Researcher: The target is an SRPBCC family protein from Nesterenkonia: MSPVPQQPVPTGEEPGASTPEQPEEIPAGKHVRSYRITIQAPAAELYALVADPHRHHEFDGSETVRPSAVGPHRLEQGSRFSVHMKKYGVPYRLPLRVTQAVSPAPGRTGVLEWRQPTGHRWRWEFTADDDAGSPRTVVTESYDASSQNRLVRTLLGAAGIPAENARSIRASLQRLRQSF

The starting design is a 68-residue minibinder: MSELDKAKDEARKKAKEYQDSFDKGDNDEKGDEFAEAYKAVKSAGKKEGVDPEELQKILYKLLIRLLN

Structure prediction before any mutation:
Amino acid sequence: MSPVPQQPVPTGEEPGASTPEQPEEIPAGKHVRSYRITIQAPAAELYALVADPHRHHEFDGSETVRPSAVGPHRLEQGSRFSVHMKKYGVPYRLPLRVTQAVSPAPGRTGVLEWRQPTGHRWRWEFTADDDAGSPRTVVTESYDASSQNRLVRTLLGAAGIPAENARSIRASLQRLRQSF
Amino acid sequence: MSELDKAKDEARKKAKEYQDSFDKGDNDEKGDEFAEAYKAVKSAGKKEGVDPEELQKILYKLLIRLLN
């Protein structure tokens, strides 16, 4: 392993004296990829950001979500929304249906989950983990293909889609954290 | 219409049926049917001598079209 030529040398009492947390992959079951990160922000604020499809382009780590969406500014269970995408020069609209929308509260993990036509689900979870009165949240994002048709899952696997989605999750969590 | 064109039309039809079945109880059967149609496009493309990189683009677009 080659060292990175420039290490981020903290200057004095720079806040980066403790290195920023990287997203951590966690066990999630067969055909599920999950990553988590801790963000110094209230769970309700993070939930509201992700619950607004018009704001997804602000943190999307796939580099495919365009700043144009159709849908409500706060998703609820059963909501339909769509985002405009562009991948490999091909523009398309991604229609989505919300399957869970549970606001975070003391003792309650917030959940936002939607499914897309390829048969898999995206799930966001927001668990408050305050530290000495400072707002702090454990955010988990998952790509869940567990209920996807097995032959379609095999085709998507051969096309490298799950690996791309895992990379996108890591990037989205990092971008989301950097916004706070 | 060429065999490849016919196979592509069938795969698009099966993709739409799969998407429409998402809220119905026959989603697995429609997924299987799409997978079969996808494989038929691949086979027809190879028989017609389509450049492998171009064929991969055609197949990838079919997977993306599940979104519409």

What is the site like?

Modeller: All structures and binding effects here are computed, not measured. The target offers a hydrophobic stretch (L151, V152, L155, L156), two tyrosines (Y88, Y92), a loop at P117 and T118, and basic strand residues including R97 and R115. The binder meets these with three helices and adjoining loops. Every residue I mention above 68 is the target's; the others are the binder's.

Researcher: As a first step, is Y60M with I64V deleterious to binding?

Modeller: No, it is predicted to be advantageous, and becomes the baseline. In helix 3, M60 keeps the tyrosine's contact with target Y88 but leaves K87 and I161 in this model. V64 adds K87 and Y88 to its predecessor's Y92 contact. Neither change can be credited alone.

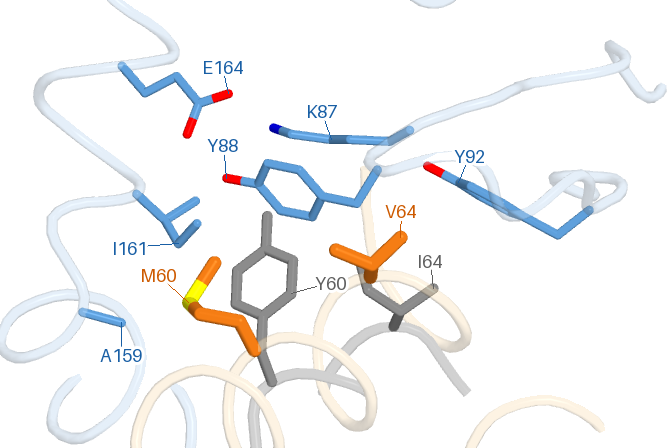
Y60M and I64V, with old side chains gray, new ones orange, and target residues including K87, Y88 and Y92 blue. Here and below, any dashes link polar atoms that lie close in one sampled model; a bond that most other predictions lack is treated as absent in the text.

Researcher: Would G31T make the binder better?

Modeller: Probably not; it looks far worse. G31, in helix 2, just grazes target N149 and V152, so a branched side chain may not fit. The variant cannot be placed reliably, leaving that explanation uncertain.

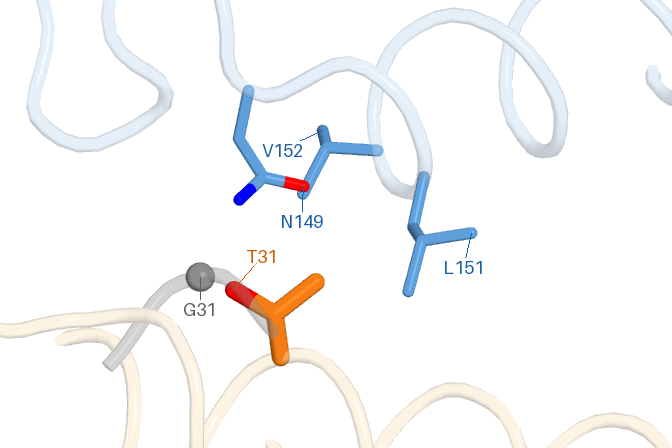
G31T beside target N149, L151 and V152.

Researcher: Tell me if Y18F compromises binding.

Modeller: It doesn't; predicted binding strengthens, and the change is kept. This helix 1 ring loses its hydrogen bond to the target's T118 backbone but still rests against T118 and V152. The spot apparently suits a purely nonpolar ring.

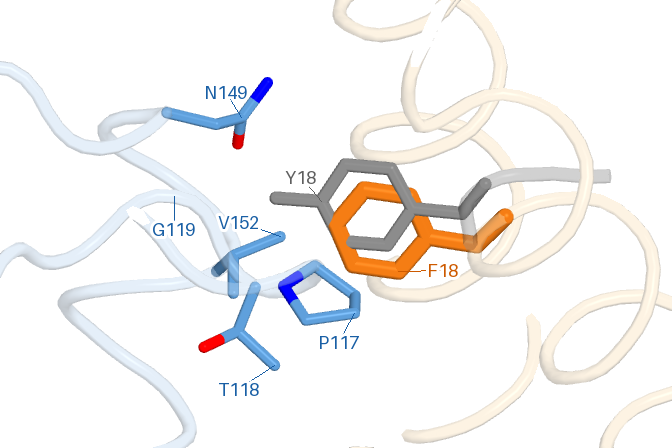
Y18F beside target P117, T118 and V152.

Researcher: Rate L67M as positive, negative, or null for affinity.

Modeller: Null, by prediction, so leucine stays. Either side chain in the binder's tail lies against target K87 and I161, and the backbone hydrogen bond to Y92 persists.

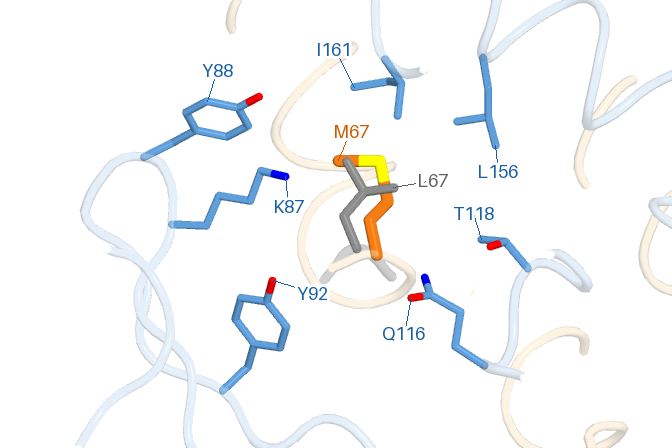
L67M among target K87, Y92 and I161.

Researcher: Would L63A be a stronger or a weaker candidate?

Modeller: Weaker, as modelled. L63 reaches from helix 3 to target L155 and L156, while alanine makes no lasting contact. It is probably too short to cover those leucines.

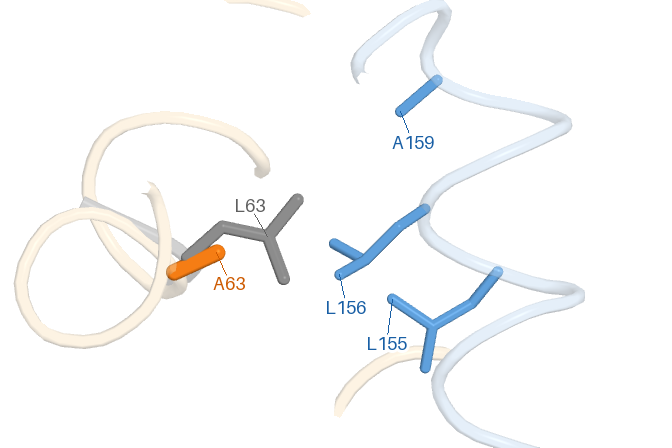
L63A beside target L155, L156 and A159.

Researcher: Is F22P with L66D a gain or a loss for binding?

Modeller: A large predicted loss. F22, in helix 1, spans target P95 to R97 and R115 to P117; L66, in helix 3, touches T118 and makes a backbone hydrogen bond to Q116. Neither replacement holds a contact, and the binder shifts. Proline may distort the helix and aspartate may resist burial, but their effects are not separated.

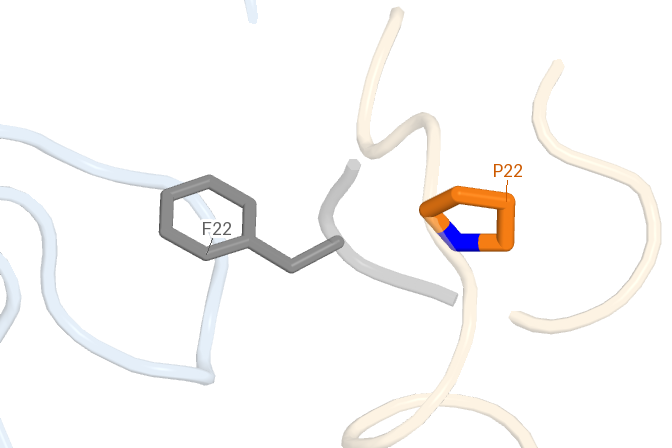
F22P, with the old binder laid onto the new pose.

Researcher: Is Y38V with M60R deleterious?

Modeller: No, it is predicted to be neutral, and the baseline stands. Valine preserves the helix 2 contact with target L155. R60 keeps Y88 and trades I161 for a hydrogen bond to the A159 backbone, perhaps an even exchange.

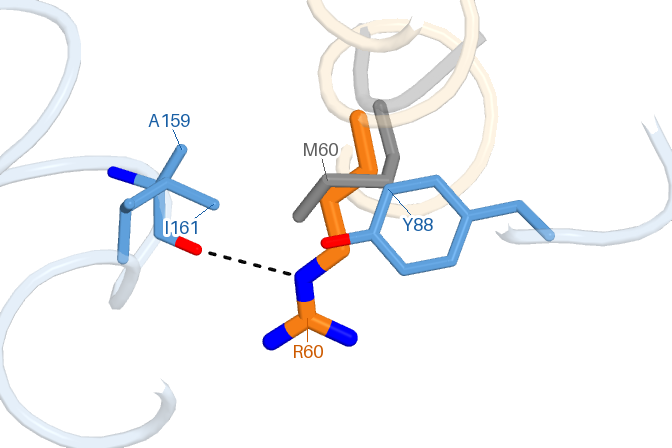
M60R beside target Y88, A159 and I161.

Researcher: Would D23N with E36Q improve the binder?

Modeller: Probably not; it looks unchanged, so neither is kept. Loop residue 23 swaps salt bridges with target R80 and R97 for a backbone hydrogen bond to R80, and new hydrogen bonds from binder F22 and N27 may compensate. In helix 2, E36 has only a glancing contact with L151 to lose.

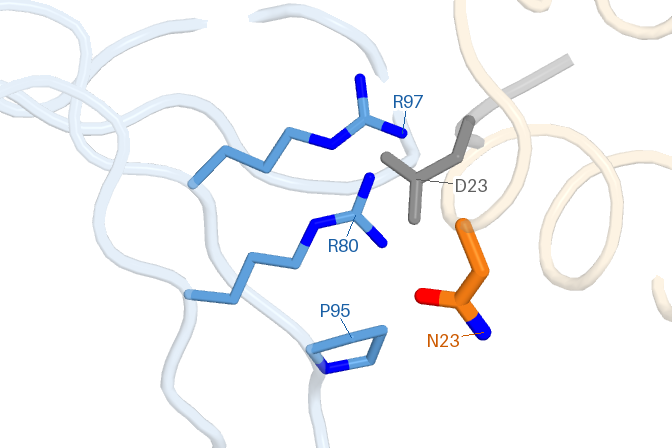
D23N beside target R80, P95 and R97.

Researcher: Tell me if R65P with L66M compromises binding.

Modeller: It doesn't; modelled binding improves, and both join the baseline. At the end of helix 3, P65 only skims target Y92, where arginine makes a fuller contact. M66 retains Q116 and T118 and adds P117. Methionine's reach may help, though this step doesn't isolate it.

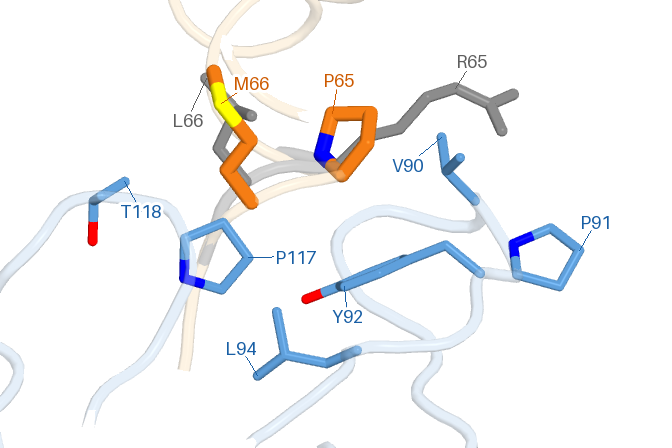
R65P and L66M near target Y92, L94, P117 and T118.

Researcher: Rate L63Y with P65Q for affinity: positive, negative, or null?

Modeller: Strongly negative, by prediction. Y63 keeps target L156 but exchanges L155 for T118 and I161, while Q65 finds no stable partner. Binder V64 and M66 lose backbone hydrogen bonds to Y92 and Q116. The bulkier ring, the loss of proline, or both may unsettle the helix end.

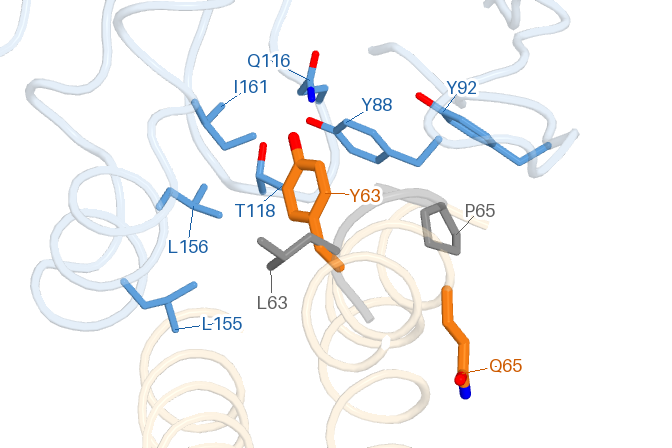
L63Y and P65Q near target Y92, T118, L156 and I161.

Researcher: Would F34W be a stronger or a weaker candidate?

Modeller: Weaker, the prediction suggests. In helix 2, tryptophan keeps target L155 and adds V152, but binder L63 loses L155 and L156, and M60 loses I161. The larger ring seems to crowd out helix 3.

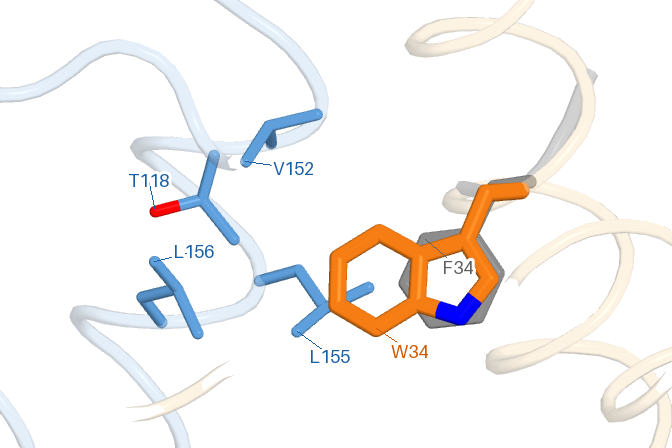
F34W beside target V152, L155 and L156.

Researcher: Is F18H with A35M a gain or a loss?

Modeller: A large computed loss. The more polar H18 keeps target T118 but lets go of V152. M35, in helix 2, extends beyond L151 to V152 and L155, while binder F34 loses L155. Polarity at 18, crowding at 35, or both could be responsible.

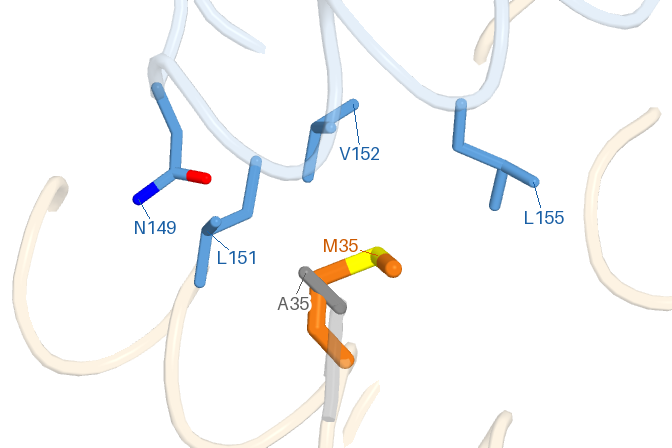
A35M beside target L151, V152 and L155.

Researcher: Is M60I deleterious to binding?

Modeller: No, it is expected to be neutral, and methionine stays. Isoleucine holds target Y88 but not I161, which suggests the latter contact is dispensable here.

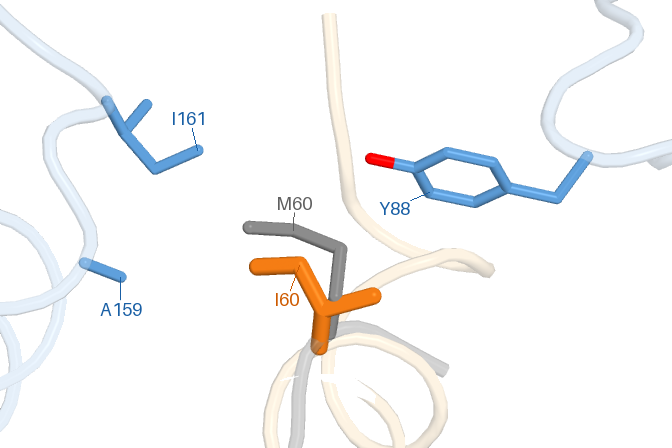
M60I beside target Y88, A159 and I161.

Researcher: Would V64L with L67H make the binder better?

Modeller: Probably not; it looks worse. L64 adds target K87 to Y88, V90 and Y92, but loses the backbone hydrogen bond to Y92. H67 keeps leucine's contacts and adds a hydrogen bond to K87. Extra bulk at 64 or polarity beside I161 may outweigh those additions.

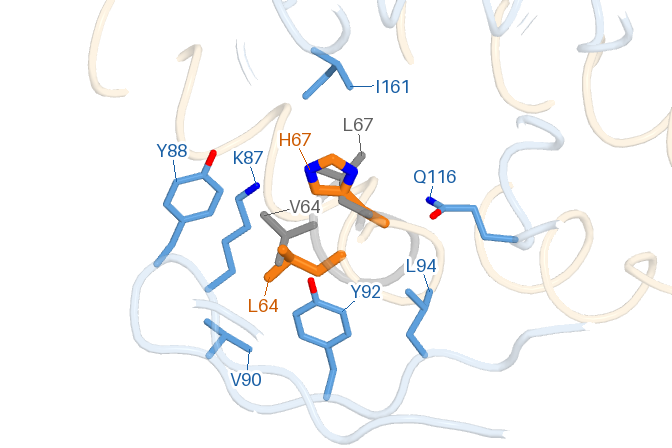
V64L and L67H among target K87, Y88, Y92 and I161.

Researcher: Tell me if D28L with L67F compromises binding.

Modeller: Yes, predicted binding is badly compromised. In helix 2, L28 keeps the backbone hydrogen bond to target N149 but cannot make aspartate's side-chain bond. F67 retains leucine's partners, yet its neighbours M66 and N68 lose P117 and L94 respectively. Either the missing bond or the larger ring could be costly.

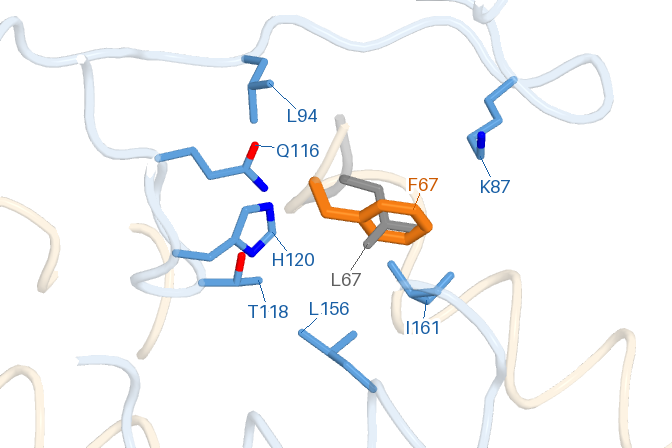
L67F among target K87, L94, Q116 and I161.

Researcher: Which design is best overall?

Modeller: The one carrying Y18F, Y60M, I64V, R65P and L66M, predicted to be far better than the start, with a confidently modelled interface: MSELDKAKDEARKKAKEFQDSFDKGDNDEKGDEFAEAYKAVKSAGKKEGVDPEELQKILMKLLVPMLN

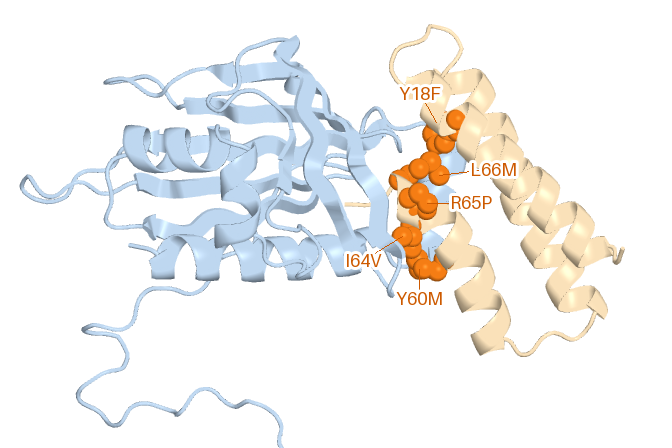
The final complex, with the target pale blue, the binder pale orange, and side chains that differ from the start as orange spheres.

Researcher: What does this target want from a binder?

Modeller: The predictions favor closely fitted nonpolar side chains: F18 against target T118 and V152, F22 across the strands around R97 and R115, and F34 and L63 on L155. Near the binder's end, they favor V64 by Y88 and Y92, P65 together with M66 by P117, and leucine or methionine at 67. D28 and D32 supply hydrogen bonds to N149. Position 60 looks tolerant, and D23's salt bridges appear replaceable.

They disfavor threonine at 31, tryptophan at 34 and alanine at 63. On evidence from paired changes only, they also caution against replacing F22 or D28, placing polar side chains at 18, 66 or 67, and adding bulk at 35, 63, 64 or 67.